# Substitutions in a minibinder against a phosphotransferase IIA component

The binder covers a patch of helices, strands and loops where methionine, leucine and other nonpolar side chains lie among charged and polar ones. This surface belongs to the mannitol/fructose-specific IIA component (Ntr-type) of a phosphotransferase system, possibly just one domain of it. The binder is a helical protein of 94 residues. All structures and effects on binding here are computed, not measured.

Target sequence: MNLVELLTPDRVCLNLPGNNKQEIIQSLLDLACATGKVSDKDAALHSVLQRESRMSTGMEFGVAIPHGKTDAVAELLAFLALKPEGVDFDALDGSRSRIFLFTLSPLARKGPHVQFLTDVSRLLTRAELREQLLTAETPQQAVDILLSGLPR

Starting binder: MTRAERRIERFIERFRERAPEFLASPEALERHLDRLADRARRRLARRGDPDAEAIIEDAEFQLAANFYLSAGREPLPPSLRRVLEYFARPFEEA

This is the structural model for those sequences.
Amino acid sequence: MNLVELLTPDRVCLNLPGNNKQEIIQSLLDLACATGKVSDKDAALHSVLQRESRMSTGMEFGVAIPHGKTDAVAELLAFLALKPEGVDFDALDGSRSRIFLFTLSPLARKGPHVQFLTDVSRLLTRAELREQLLTAETPQQAVDILLSGLPR
Amino acid sequence: MTRAERRIERFIERFRERAPEFLASPEALERHLDRLADRARRRLARRGDPDAEAIIEDAEFQLAANFYLSAGREPLPPSLRRVLEYFARPFEEA
Repeated sequence: MNLVELLTPDRVCLNLPGNNKQEIIQSLLDLACATGKVSDKDAALHSVLQRESRMSTGMEFGVAIPHGKTDAVAELLAFLALKPEGVDFDALDGSRSRIFLFTLSPLARKGPHVQFLTDVSRLLTRAELREQLLTAETPQQAVDILLSGLPR
Repeated sequence: MTRAERRIERFIERFRERAPEFLASPEALERHLDRLADRARRRLARRGDPDAEAIIEDAEFQLAANFYLSAGREPLPPSLRRVLEYFARPFEEA
């Protein structure tokens, strides 16, 4: 499964609320719950908080990939959330995080795999694409920017 | 340098040597991670760690994510050393 199949404009947030890691994770859960596909918000929230507490998912270049495994979802869900001013997300390189690729997956399924991370990385190692995303004016623009970076 | 640290350094060196292969073939990286995961599962199962699968999945995720986000330039940057200690330490303690 690739980014094209997972990210629709309703899965995009251009200005994620939150001033710290806890509030950011809460806002990501709110975004997921708005789909109607999360049957137990507290279980989903707990799964993300537990994963994050073991090892930060804040990566280089202002990218973070928070995620949780929970039977509160029946299928893999993915979201793109942007915080242009950045927030401290305990990134391993000390940078402020601005681009959040958030996923929830059922317990029985393997989570997003190497192919998903390969696609994300091809897009987000490019500074020009990151800057375009952070200035997108609509969720559809953000999706189009990501799609423009994938090979045909 | 301790035994655990030497094992981590050798892991990093071997991973670095194969970085061009892993950039060219995500399948090759996936196979490599699967082998590491299988070995880790056997070790953690012997210890009876209830969090074994979560620990393994976290480590696989961090290795792959950081490898590709650095475009293979720094497949295991110094910032990942805490991740490797987390991955290695539950397996290596007597």

Each mutant is made from, and compared with, the best design so far.

## N66S

Problem: Binder Asn66, in helix 3, grazes the target's Met59 and Leu92. What does a smaller serine do?

Solution: It is predicted to boost binding, and N66S is carried forward. Ser66 only brushes Met59. Elsewhere, binder Pro78 gains contact with target Asp93, and binder Phe61 trades target Ile65 for Val114. The smaller side chain may let the binder settle differently.

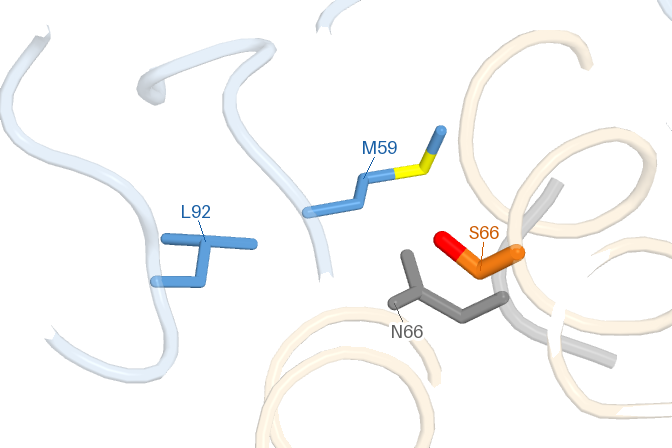
N66S beside target Met59 and Leu92, with the old side chain gray, the new one orange and target residues blue. Each close-up shows one of several predicted models, with close polar atoms joined by dashes; a bond that most other predictions lack is treated as absent in the text.

## R82Y

Problem: Binder Arg82, in helix 4, lies against target Leu92 and hydrogen-bonds to its backbone. How does tyrosine compare?

Solution: Predicted binding is about the same, so Arg82 stays. Tyr82 loses the hydrogen bond but touches both Leu92 and Met55 on the target. Binder Pro78 reaches target Glu60, while binder Val83 leaves Met55. Gains and losses may cancel.

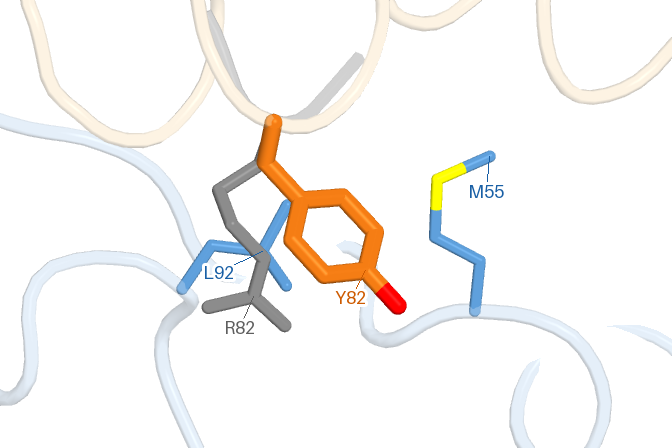
R82Y with target Met55 and Leu92.

## E57D

Problem: Binder Glu57, in helix 3, forms a salt bridge with target Lys69. What if the acid is shortened to aspartate?

Solution: Affinity is expected to hold steady, and the substitution is not kept. Asp57 makes the same salt bridge, so either length seems to reach. Binder Ala65 adds a backbone hydrogen bond to target Ser121, without evident benefit.

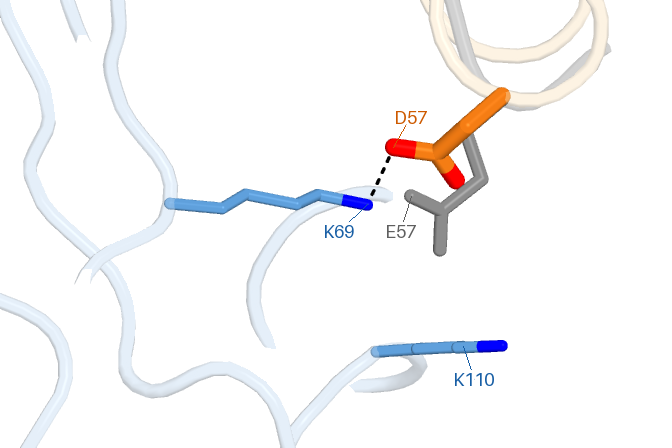
E57D with target Lys69 and Lys110.

## V83Q

Problem: Binder Val83, in helix 4, rests on target Met55. What happens with glutamine?

Solution: The predicted effect is strongly negative, and Val83 remains. The mutant cannot be placed reliably on the target, so its contacts are unknown. A longer, polar side chain probably fits poorly where a compact, nonpolar one meets methionine.

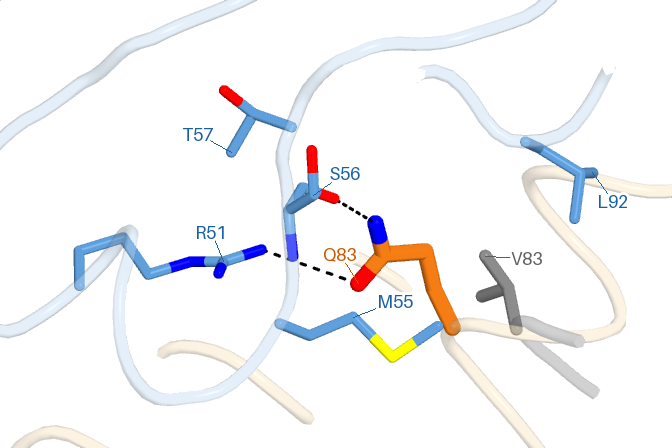
V83Q with target Arg51, Met55, Ser56, Thr57 and Leu92.

## Q62K

Problem: Binder Gln62, in helix 3, touches target Met55 and hydrogen-bonds to Arg51 and the Ser56 backbone. What is the effect of lysine?

Solution: Lysine is predicted to diminish binding sharply and is discarded. It touches target Met55 and Thr57 and bonds to the Met55 backbone, but the original hydrogen bonds vanish. Binder Asp58 also loses its salt bridge to target Arg54, and binder Ala65 and Leu69 part from target Met59 and Phe61, respectively. The likely cause is that glutamine's amide both donates and accepts hydrogen bonds, whereas lysine only donates and brings positive charge near Arg51.

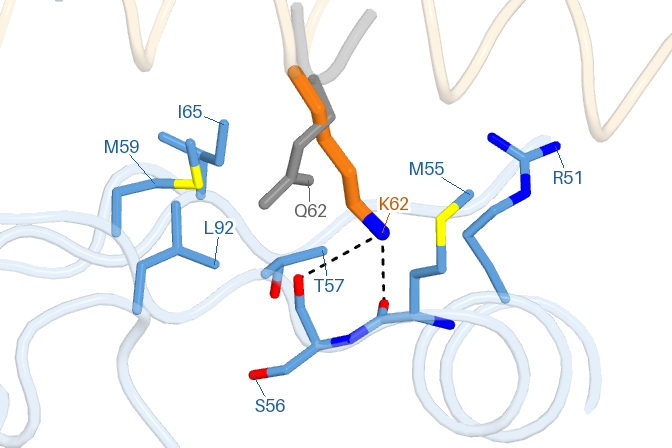
Q62K with target Arg51, Met55, Ser56, Thr57, Met59, Ile65 and Leu92.

## F61L

Problem: The binder's Phe61, in helix 3, contacts target His67, Lys69, Lys110, His113 and Val114. How does leucine fare?

Solution: Leucine is expected to enhance affinity, making N66S+F61L the best design so far. Leu61 keeps His67, His113 and Val114, leaves the lysines and reaches target Leu117. Binder Ala65 gains a backbone hydrogen bond to target Ser121. A smaller, branched side chain may nestle into this hollow more easily than a ring.

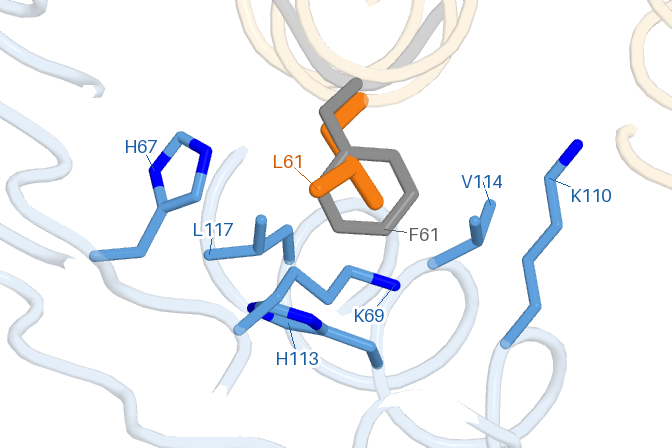
F61L with target His67, Lys69, Lys110, His113, Val114 and Leu117.

## R82Y with Leu61 present

Problem: Binder Arg82 still touches target Leu92 and bonds to its backbone. What does tyrosine do in this background?

Solution: Again the predicted effect is neutral, and arginine is retained. Tyr82 lies against target Met55 and Leu92, where extra nonpolar contact may just offset the lost hydrogen bond.

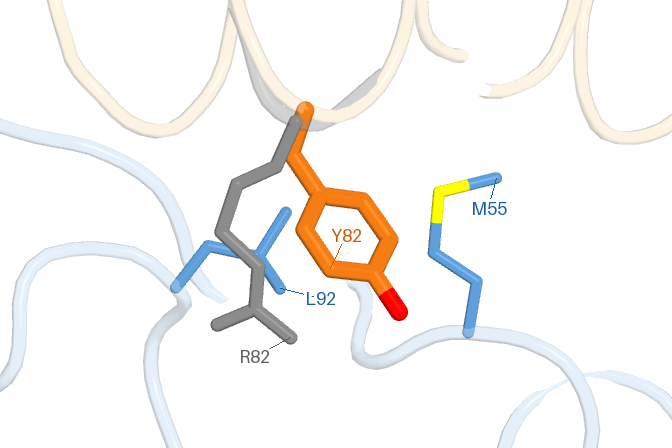
R82Y with target Met55 and Leu92.

## S70L

Problem: Binder Ser70, at the end of helix 3, lightly touches target Thr125. What follows from a switch to leucine?

Solution: This mutant is expected to reduce affinity greatly, so Ser70 stays. Leu70 presses on the target's Glu60 and Phe61. Binder Pro77 loses contact with Glu60, while binder Tyr86 picks up target Arg54. The added bulk may crowd the target's loop and shift the binder.

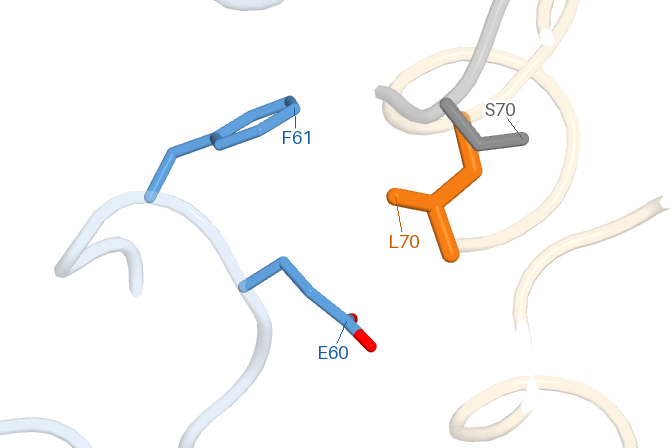
S70L with target Glu60 and Phe61.

## Q62K with Leu61 present

Problem: Binder Gln62 now touches target Ile65 as well as Met55, and still bonds to Arg51 and the Ser56 backbone. How does lysine behave here?

Solution: Once more the predicted effect is strongly negative, and Gln62 is kept. No dependable bound arrangement emerges. Losing the amide's hydrogen bonds remains a plausible reason.

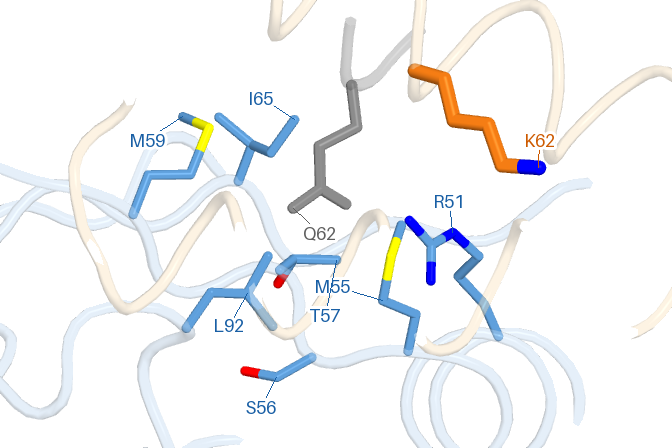
Q62K laid onto the earlier design's pose, with target Arg51, Met55, Ser56, Thr57, Met59, Ile65 and Leu92.

## D34E

Problem: Binder Asp34, in helix 2, began in a salt bridge with target Lys110 but now hardly meets it. What does the longer glutamate do?

Solution: Little change in binding is predicted, and Asp34 remains. Glu34 finds no lasting partner, and binder Arg73 slips off target Phe61. Neither contact seems to matter much.

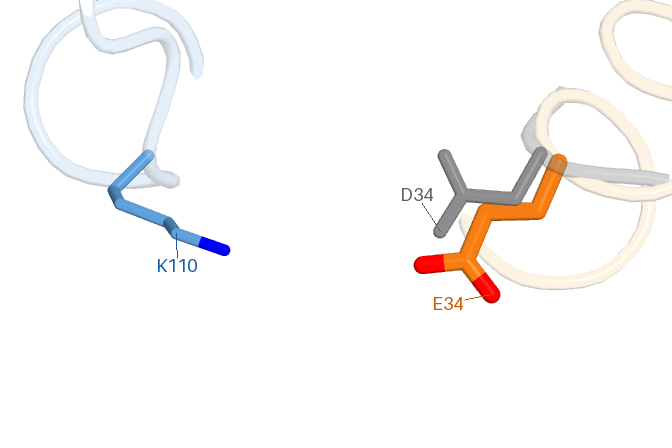
D34E with target Lys110.

## Y86D

Problem: Binder Tyr86, in helix 4, leans on target Met55. What happens when it becomes aspartate?

Solution: Aspartate is predicted to diminish binding severely and is dropped. The modelled complex is too uncertain to show contacts. A short, charged group probably cannot cover methionine as the ring does, even with the target's positive Arg54 nearby.

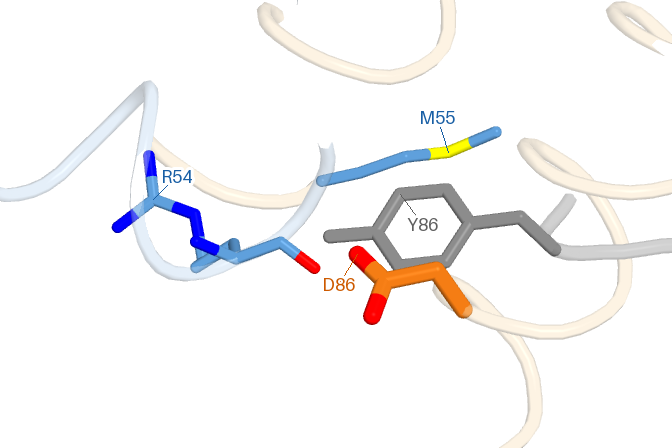
Y86D with target Arg54 and Met55.

## F91L

Problem: Binder Phe91, late in helix 4, has no persistent contact with the target. What is the effect of leucine?

Solution: The predicted effect is positive, and N66S+F61L+F91L becomes the best design so far. Leu91 also stays clear of the target, so the contacts do not explain the gain.

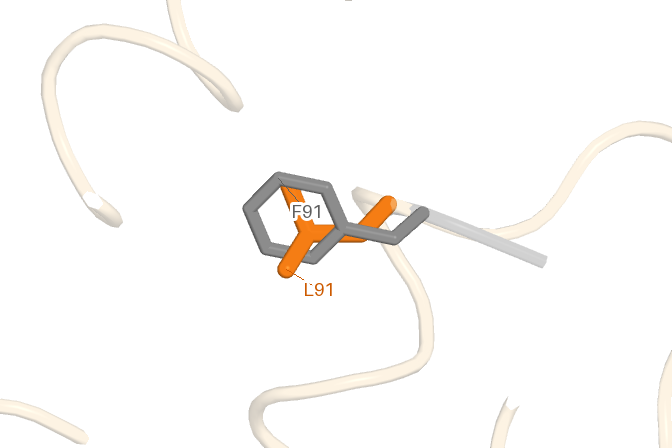
F91L, with no target residue close enough to draw.

## A28V

Problem: Binder Ala28, in helix 2, makes no lasting target contact. How does valine compare?

Solution: Expected affinity is essentially unchanged, so Ala28 stays. Val28 likewise lacks a target partner, which may be why. Binder Gln62 gains contact with target Thr57, and binder Arg73 a hydrogen bond to target Thr125, to no clear advantage.

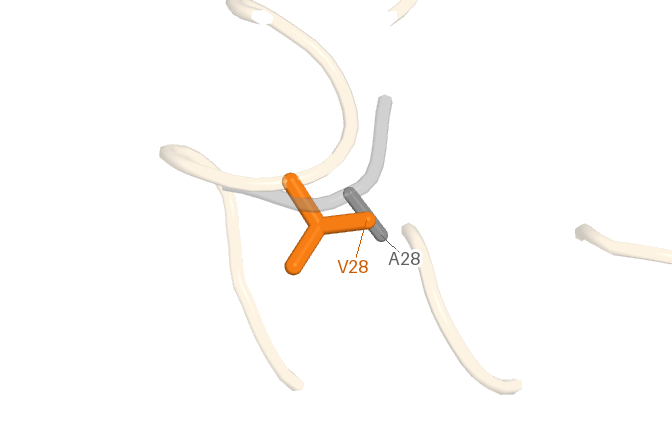
A28V, with no target residue close enough to draw.

## P26E

Problem: Binder Pro26, in helix 2, skims target Arg122. What does glutamate do there?

Solution: The predicted effect is negligible, and proline is retained. Glu26 lies against Arg122, forms a salt bridge with it and hydrogen-bonds to target Gln115. It also approaches the target's negative Asp119, and that repulsion may cancel the gains.

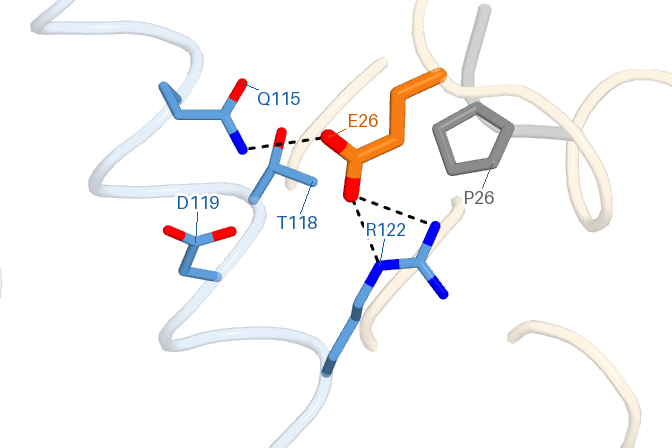
P26E with target Gln115, Thr118, Asp119 and Arg122.

## A54L

Problem: Binder Ala54, in helix 3, touches the target's Arg54. What comes of enlarging it to leucine?

Solution: Binding is predicted to stay level, and the substitution is set aside. Leu54 meets the same arginine, while binder Gln62 gains contact with target Thr57. Extra nonpolar bulk probably offers little against a flexible, charged partner.

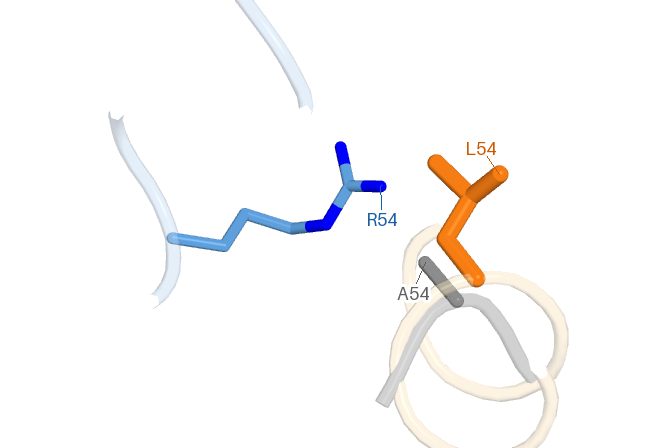
A54L with target Arg54.

## E57S

Problem: Binder Glu57 now makes only glancing contact with target Lys69. How does uncharged serine fare?

Solution: No real shift in affinity is expected, and Glu57 stays. Ser57 hydrogen-bonds to Lys69. Together with the aspartate mutant, this suggests that neither length nor charge is critical here.

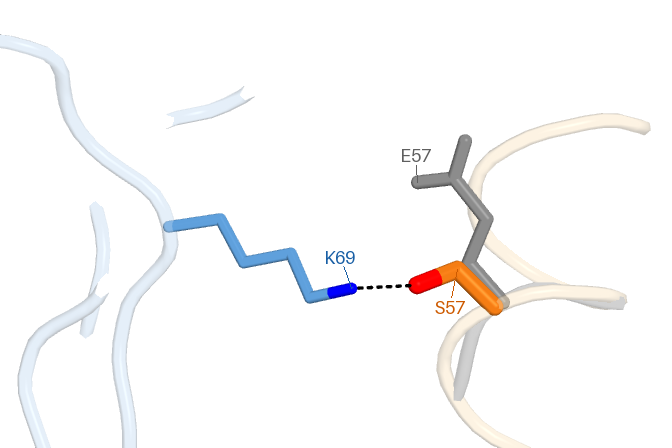
E57S with target Lys69.

## Q62I

Problem: Binder Gln62 sits against target Met55 and Ile65, bonding to Arg51 and the Ser56 backbone. What does nonpolar isoleucine do?

Solution: Isoleucine is expected to reduce affinity steeply and is not adopted. It touches target Arg51, Met55 and His67, but its side chain cannot hydrogen-bond. Binder Asp34 regains its salt bridge to target Lys110 and binder Asp58 bonds to His67, without making up the loss. As with lysine, the missing bonds to Arg51 and Ser56 are the likely cause.

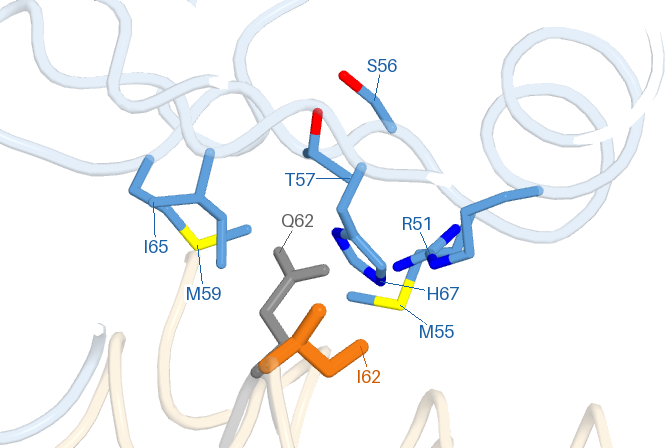
Q62I with target Arg51, Met55, Ser56, Thr57, Met59, Ile65 and His67.

## R73W

Problem: Binder Arg73, in the loop after helix 3, rests against the target's Phe61. What happens with tryptophan?

Solution: Predicted binding scarcely moves, and Arg73 remains. Trp73 makes no stable target contact, suggesting that this position contributes little.

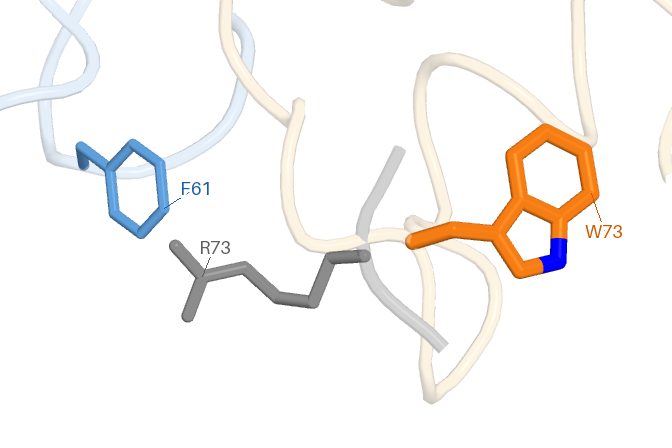
R73W with target Phe61.

## The final design

The overall best design is N66S+F61L+F91L. It is predicted to bind far better than the starting binder, and its interface is modelled with confidence.

Final binder: MTRAERRIERFIERFRERAPEFLASPEALERHLDRLADRARRRLARRGDPDAEAIIEDAELQLAASFYLSAGREPLPPSLRRVLEYFARPLEEA

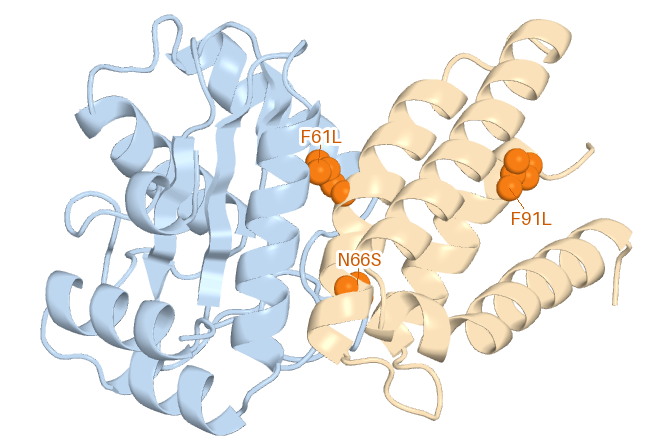
The final complex, with the target pale blue, the binder pale orange and side chains that differ from the start as orange spheres.

## What this target wants from a binder

The predictions favor an interface carried by binder helices 3 and 4 around target Met55. Binder position 62 calls for glutamine, which bonds to target Arg51 and the Ser56 backbone. Binder positions 83 and 86 cover Met55, apparently needing nonpolar surface like that of valine and tyrosine. At binder position 61, leucine is favored over phenylalanine against target His67, His113 and Leu117. Small serine is preferred at binder positions 66 and 70, and leucine at 91 helps for unexplained reasons.

Other modelled contacts go untested by substitution. Binder Asp58 forms salt bridges with target Arg51 and Arg54, and binder Tyr68 lies on target Thr118 and Arg122. Binder Leu69 meets target Met59, Phe61, Val63 and Leu124, while binder Ser79 hydrogen-bonds to target Glu60.

The predictions argue against lysine or isoleucine at binder position 62, glutamine at 83, aspartate at 86 and leucine's bulk at 70. Binder positions 26, 28, 34, 54, 57, 73 and 82 tolerate the substitutions tried, but even a new salt bridge or added nonpolar contact among them brings no predicted gain.